Q: The target is an HTH marR-type domain-containing protein, with this sequence: MPDTDLSSYLAWLIASAHRQMKLSLAQLTAEEGVNEEHWRILHAVSDEAGHSMSELAAQVLLNLPALTKNVDKLVSRGLVLRSADDYDSRKVLIFITDRGIKLLARLQPGVDAHHAAIEEALGPRNAKQLKRLLERFIEESGPR

The starting minibinder is: MSEKDRRVGEIADRMLEILKREGFPLLHALLKGWKRLYVESGIKDNISIEKLKRIFKREGVKDEEFWRLHKELDRVVKE

This is the structural model for those sequences.
């Protein structure tokens, strides 16, 4: 085999970088008793509009079973509400609560600093280029 | 359960009946979820009454009794 080292594959490097960023962000979100996936959901619904489960699943990169589990936890914490009527609903919408907005507001400075530190470590020019390359790759890898 | 919570629940139940009667199933589900958080879970930093008002208006609720109950809900929540 020409190359058996996983760390030389682009897919491995992306996964490893993402895992490291996720672990670092988890320290910040743990102060509020949530994880990075919860934070992604809260951020996605922070425009205070209703969001469908299928829309959210795509936005936060979770399958529907995983999204349901995370939303259940957020509902139990009063951070979002589900606009589902067990016997009269044909569409479920997720809305953020004021508690969820306040939690996001408390996390925002730390999250912003976390992402800024990543970009500074790469250098602003390199970070900008990396983002463009990743966006291009995602667009060219096609529809799902 | 506090007297305020009981009163909030009663007003919300009447509003729910109107939403069902007037054919607003998504708004019915929204208000039912709101009531559950406020009354059953004790989560008062829920969706604000002002935000609920904007949603109900945007979706076209026009029933006069519904809007009277909404004003009463707003007053009771602020007590």
């Amino acid at each position: 085999m020409p190359d058996t080292d996983l760390s030389s594959y682009l897919a491995w490097l992306i996964a490893s970088a993402h895992r490291q960023m996720k672990l670092s962000l988890a320290q910040l979100t743990a102060e509020e008793g949530v994880n990075e996936e919860h934070w992604r959901i809260l951020h996605a619904v922070s425009d205070e509009a209703g969001h469908s489960m299928s829309e959210l699943a795509a936005q936060v990169l979770l399958n529907l079973p995983a999204l349901t589990k995370n939303v259940d936890k957020l509902v139990s914490r009063g951070l979002v509400l589900r606009s589902a009527d067990d016997y009269d609903s044909r569409k479920v919408l997720i809305f953020i609560t004021d508690r969820g907005i306040k939690l996001l507001a408390r996390l925002q400075p730390g999250v912003d600093a976390h992402h800024a530190a990543i970009e500074e470590a790469l250098g602003p020019r390199n970070a900008k280029q990396l983002k463009r390359l990743l966006e291009r790759f995602i667009e060219e890898s096609g529809p799902r | 359960m506090s007297e305020k919570d009981r009163r909030v629940g009663e007003i919300a139940d009447r509003m729910l009946e109107i939403l069902k009667r007037e054919g607003f199933p998504l708004l019915h589900a929204l208000l039912k979820g709101w009531k559950r958080l406020y009354v059953e879970s004790g989560i008062k930093d829920n969706i604000s009454i002002e935000k609920l008002k904007r949603i109900f208006k945007r979706e076209g609720v026009k029933d006069e009794e519904f809007w009277r109950l909404h004003k009463e809900l707003d007053r009771v929540v602020k007590e």

A: The structures and binding changes discussed here are all computed predictions, not measurements.

Q: With the starting design as the template, what does I43R/N46T do?

A: Predicted binding is reduced. In a binder loop, Ile43 rests against the target's Gly78 and Arg99, while Asn46 forms a backbone hydrogen bond with target Asp98. The variant has no reliable pose. The new arginine might repel Arg99, but either mutation could be responsible.

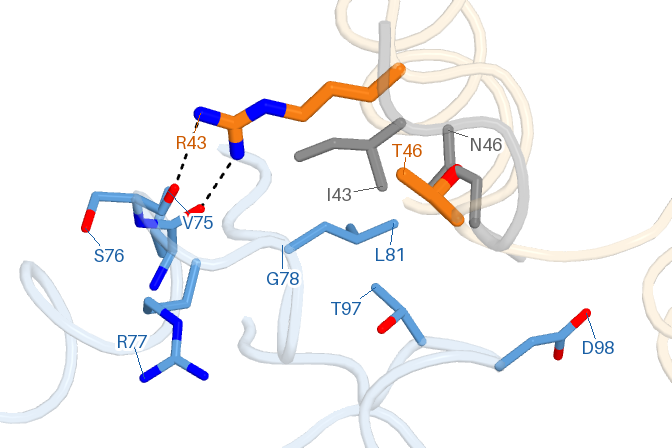
I43R/N46T near target Gly78, Thr97 and Asp98, with old side chains gray, new ones orange and target residues blue. Only one of the repeated predictions is pictured each time, with dashes for its possible hydrogen bonds; a bond that most other predictions lack is treated as absent in the text.

Q: What about D45N, in the same loop?

A: It scores below the template. Binder Asp45 meets target Arg99 through packing, a backbone hydrogen bond and a salt bridge. The new contacts are uncertain, but asparagine is similar in size and neutral, which suggests that the charge matters.

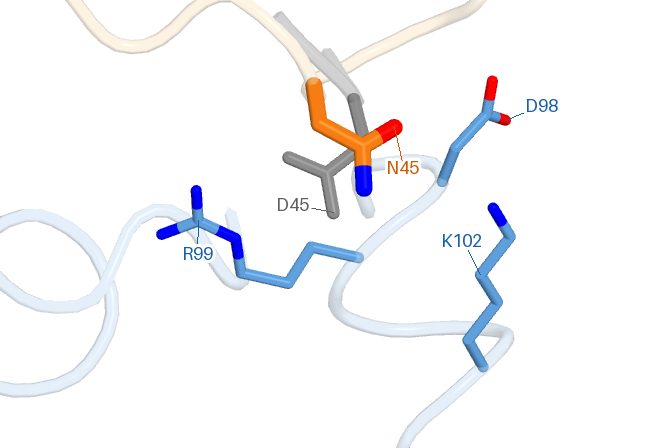
D45N with target Asp98, Arg99 and Lys102.

Q: How does I47K fare?

A: It is predicted to diminish binding sharply. The binder's loop residue Ile47 lies against target Leu81 and Phe95. The variant cannot be placed with confidence, plausibly because burying a charge on this hydrophobic patch is costly.

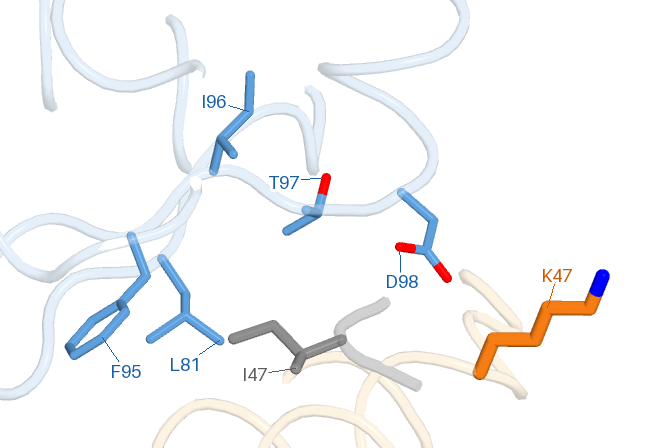
I47K laid onto the template's pose, beside target Leu81 and Phe95.

Q: And N46H?

A: This is a poorer predicted binder, with no dependable pose. Binder Asn46 bonds to target Asp98 through its backbone, which histidine could also do, so the contacts do not explain the loss.

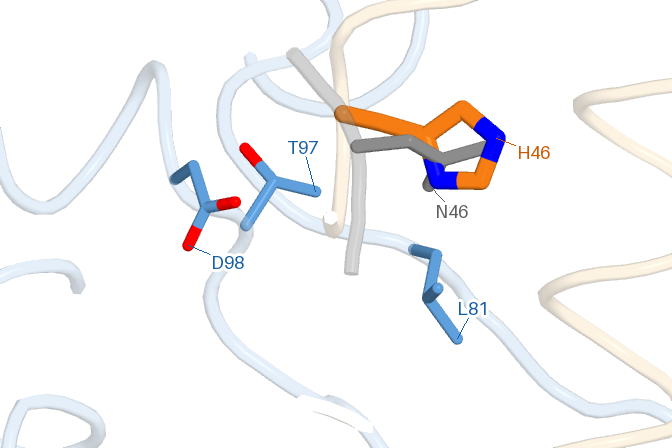
N46H with target Leu81, Thr97 and Asp98.

Q: What happens with G33A/E59K?

A: Predicted binding is reduced. Gly33, in the binder's second helix, only grazes target Leu81 and Arg82, and Glu59, in its third, makes no lasting contact. The added methyl may crowd the interface, or the charge reversal may be unfavorable, but the variant's structure is too uncertain to tell.

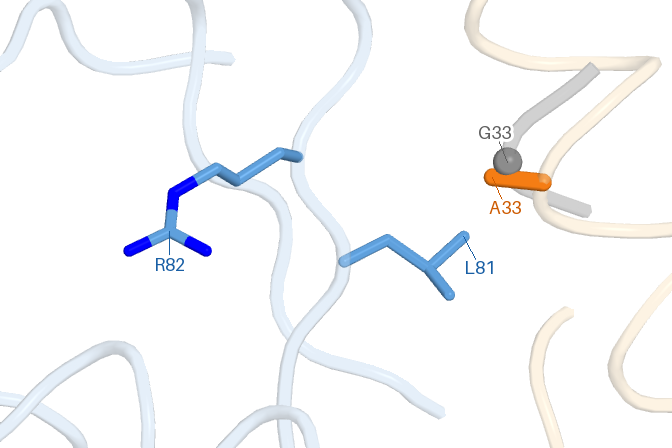
G33A with target Leu81 and Arg82.

Q: What is the effect of A29R?

A: It is predicted to destabilize the complex. Ala29, in the binder's second helix, sits against target Ser83, Ala84 and Asp85. No clear pose emerges with arginine, which is probably too bulky for that space.

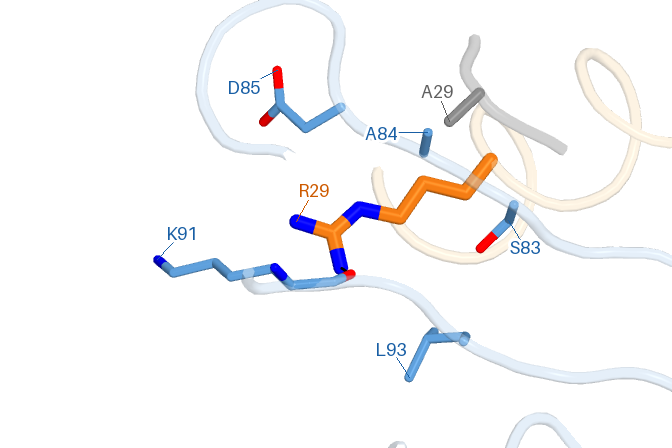
A29R with target Ser83, Ala84 and Asp85.

Q: And H28F/L37W, both in that helix?

A: The pair scores far below the template. Binder His28 just brushes target Tyr87, whereas binder Leu37 packs against target Leu81. Tryptophan may not fit where leucine does, though the new contacts are unresolved and the two effects cannot be separated.

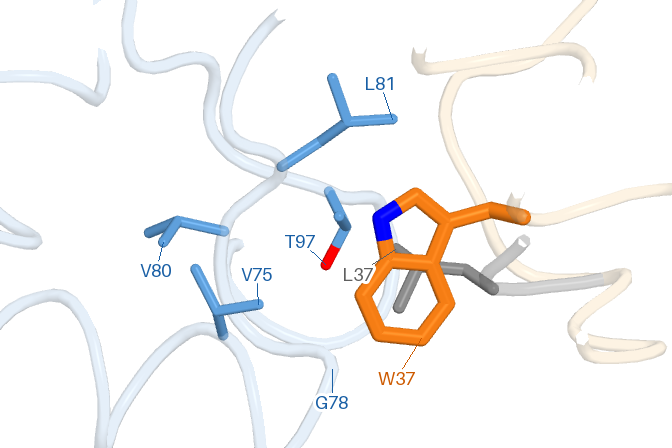
L37W with target Val75, Gly78 and Leu81.

Q: What does H28K do?

A: Predicted binding is essentially unchanged, so the template stays. Histidine's faint contact with target Tyr87 gives way to a salt bridge from lysine to target Asp86. That pairing may gain little over leaving both charges in water.

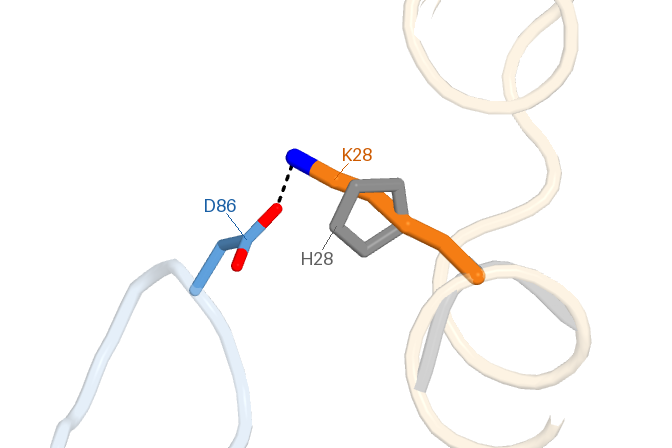
H28K beside target Asp86, with the old binder laid onto the new pose.

Q: Back in the loop, how does D45L compare?

A: It is a much poorer predicted binder, and its placement is uncertain. Like asparagine, leucine cannot form the salt bridge to target Arg99. It also puts a nonpolar group in charged surroundings, which may explain the larger loss.

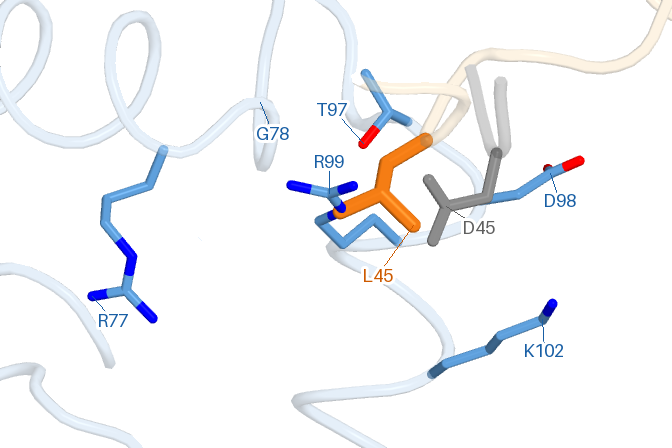
D45L laid onto the template's pose, near target Asp98, Arg99 and Lys102.

Q: What about W34R/I47L?

A: Predicted binding is greatly reduced. Trp34, in the binder's second helix, lightly touches target Leu81, and binder Ile47 contacts both Leu81 and Phe95. A new charge near this patch, or a differently branched side chain on it, could spoil the fit, but there is no trustworthy pose to distinguish them.

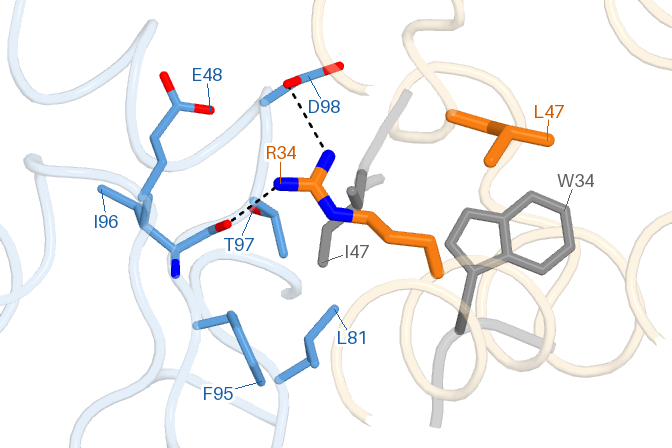
W34R/I47L with target Leu81 and Phe95.

Q: And K51R, in the third helix?

A: It is predicted to boost binding greatly, and this variant becomes the template. Binder Lys51 already forms salt bridges with target Glu48 and Asp98. Arginine keeps both, adds a hydrogen bond to the backbone of target Ile96 and leans on target Ile101. Its broad guanidinium group probably reaches more partners at once than lysine's amine can.

Elsewhere, binder Ala29 gains a backbone hydrogen bond to target Ser83, and target Glu48 picks up a salt bridge from binder Arg54 and packing from binder Ile55. Binder Asp45 loses its packing and backbone bond with target Arg99.

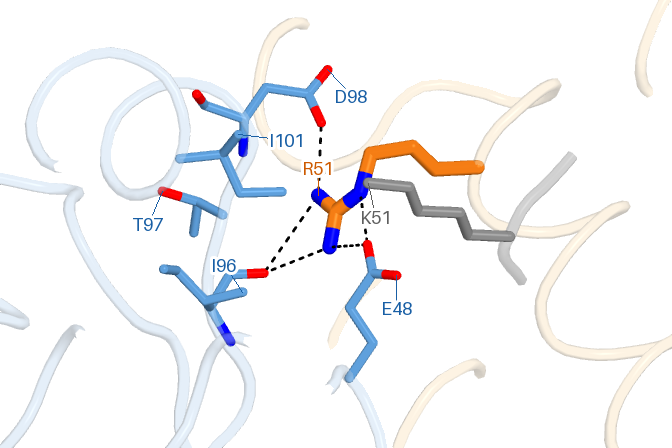
K51R with target Glu48, Ile96, Asp98 and Ile101.

Q: What does R51P do to this template?

A: It is predicted to destabilize the complex severely, leaving no credible pose. Proline cannot reproduce arginine's bonds to target Glu48, Asp98 and Ile96, and it may also distort the binder's helix.

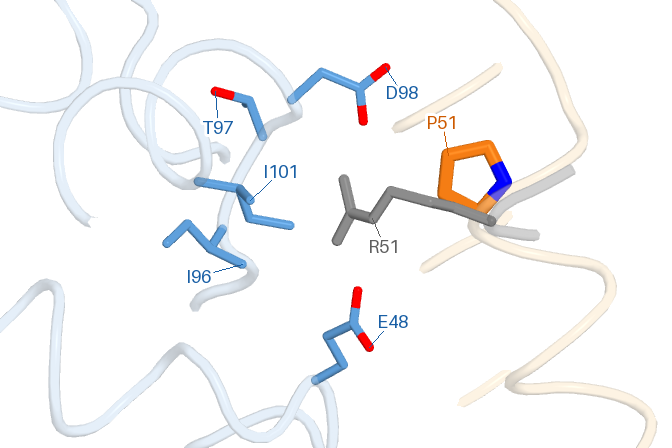
R51P laid onto the template's pose, with target Glu48, Ile96 and Asp98.

Q: How about L26D/N46Y?

A: Predicted binding is improved, and both mutations join K51R in the template. The binder's Tyr46 retains the loop's backbone bond with target Asp98 and adds packing against target Gly78 and Thr97. In the second helix, Asp26 contacts target Leu93, as Leu26 does in the K51R template.

Binder Lys20 and His28 also settle against target Tyr87, and His28 gains a hydrogen bond to target Asp85 while losing its packing on Asp86. Binder Ile47 no longer packs against target Leu81. The tyrosine's added surface is a plausible source of the gain, but neither mutation appears alone.

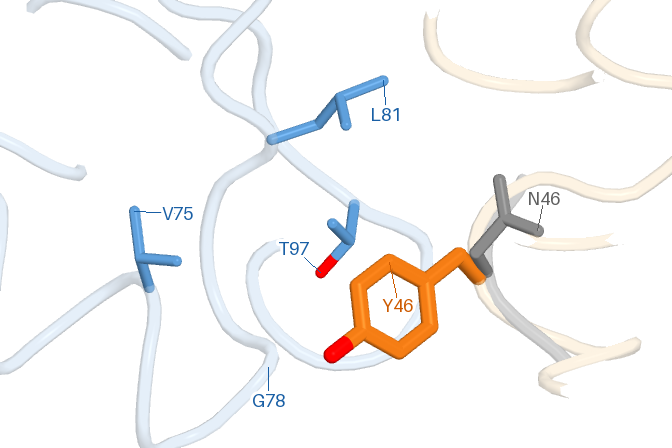
N46Y with target Gly78, Leu81 and Thr97.

Q: What comes of K20E/D45L?

A: It scores far below the template. Position 20, in the binder's first helix, contacts target Tyr87 as either lysine or glutamate. Binder Asp45 now only skims target Asp98 and Arg99, and leucine skims just Asp98. These small changes do not explain the drop. D45L is unfavorable alone in the starting design, so it may contribute here too.

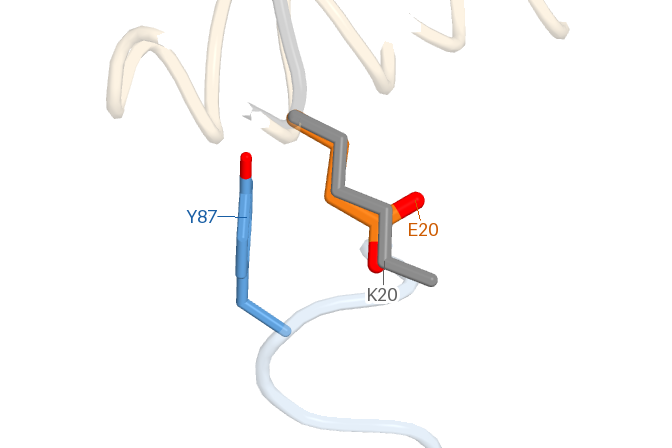
K20E beside target Tyr87.

Q: And P25D/I55Y?

A: The pair is predicted to diminish binding substantially. Pro25, in the binder's second helix, rests on target Tyr87, while Ile55, in its third, now scarcely reaches target Glu48. The variant's arrangement is unclear. Aspartate may suit the aromatic ring less well than proline does, or tyrosine may be too large at position 55.

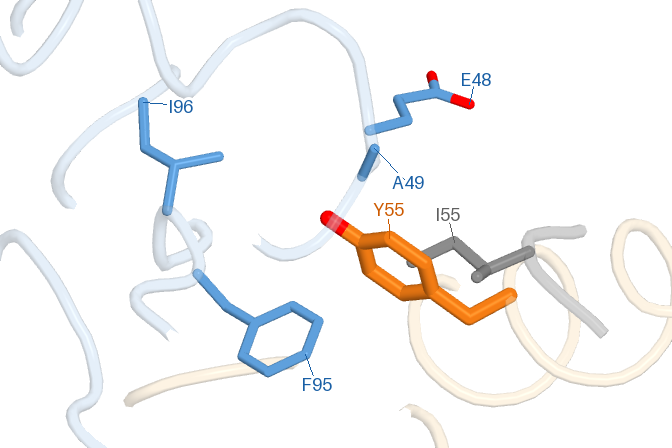
I55Y with target Glu48, Ala49 and Phe95.

Q: What does I55F do by itself?

A: It makes a far poorer predicted binder. Phenylalanine packs more fully against target Glu48 than isoleucine does, but binder Ala29 loses its contact with target Phe95. The ring may nudge the binder away from a better fit elsewhere.

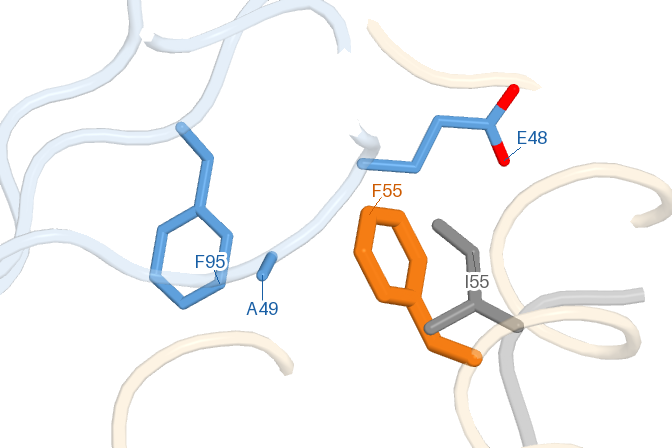
I55F with target Glu48, Ala49 and Phe95.

Q: Which design comes out best overall?

A: L26D/N46Y/K51R, whose predicted binding is greatly improved over the start. Its sequence is: MSEKDRRVGEIADRMLEILKREGFPDLHALLKGWKRLYVESGIKDYISIERLKRIFKREGVKDEEFWRLHKELDRVVKE

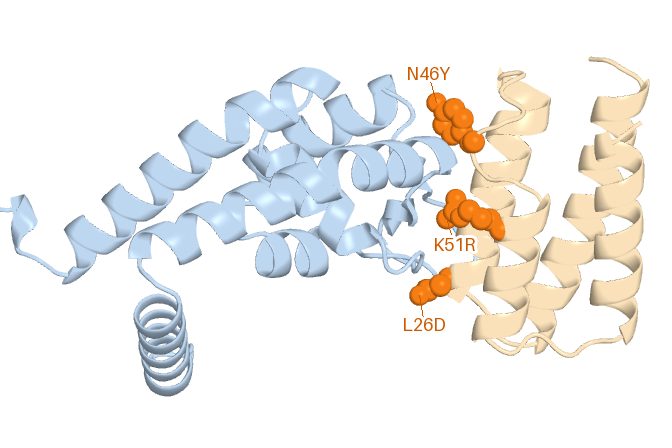
The final complex, with the target pale blue, the binder pale orange and the side chains changed by L26D/N46Y/K51R as orange spheres.

Q: What does this target want from a binder?

A: The predictions most clearly favor arginine at binder position 51, bridging target Glu48 and Asp98 and bonding to the Ile96 backbone. Binder Arg54 and Arg58 add polar contacts around target Asp47 and Glu48. In the loop, Tyr46 and Ser48 hold target Asp98 through backbone hydrogen bonds, and the tyrosine, favored together with Asp26, covers target Gly78 and Thr97.

Small and medium nonpolar side chains suit the hydrophobic patch, with binder Ala29 and Leu30 on target Phe95 and binder Leu37 on target Leu81. The binder's Lys20, Pro25 and His28 gather around target Tyr87.

The predictions also favor keeping the binder's Asp45 and Ile47, and avoiding arginine at 29, histidine at 46, proline at 51 and aromatic bulk at 55.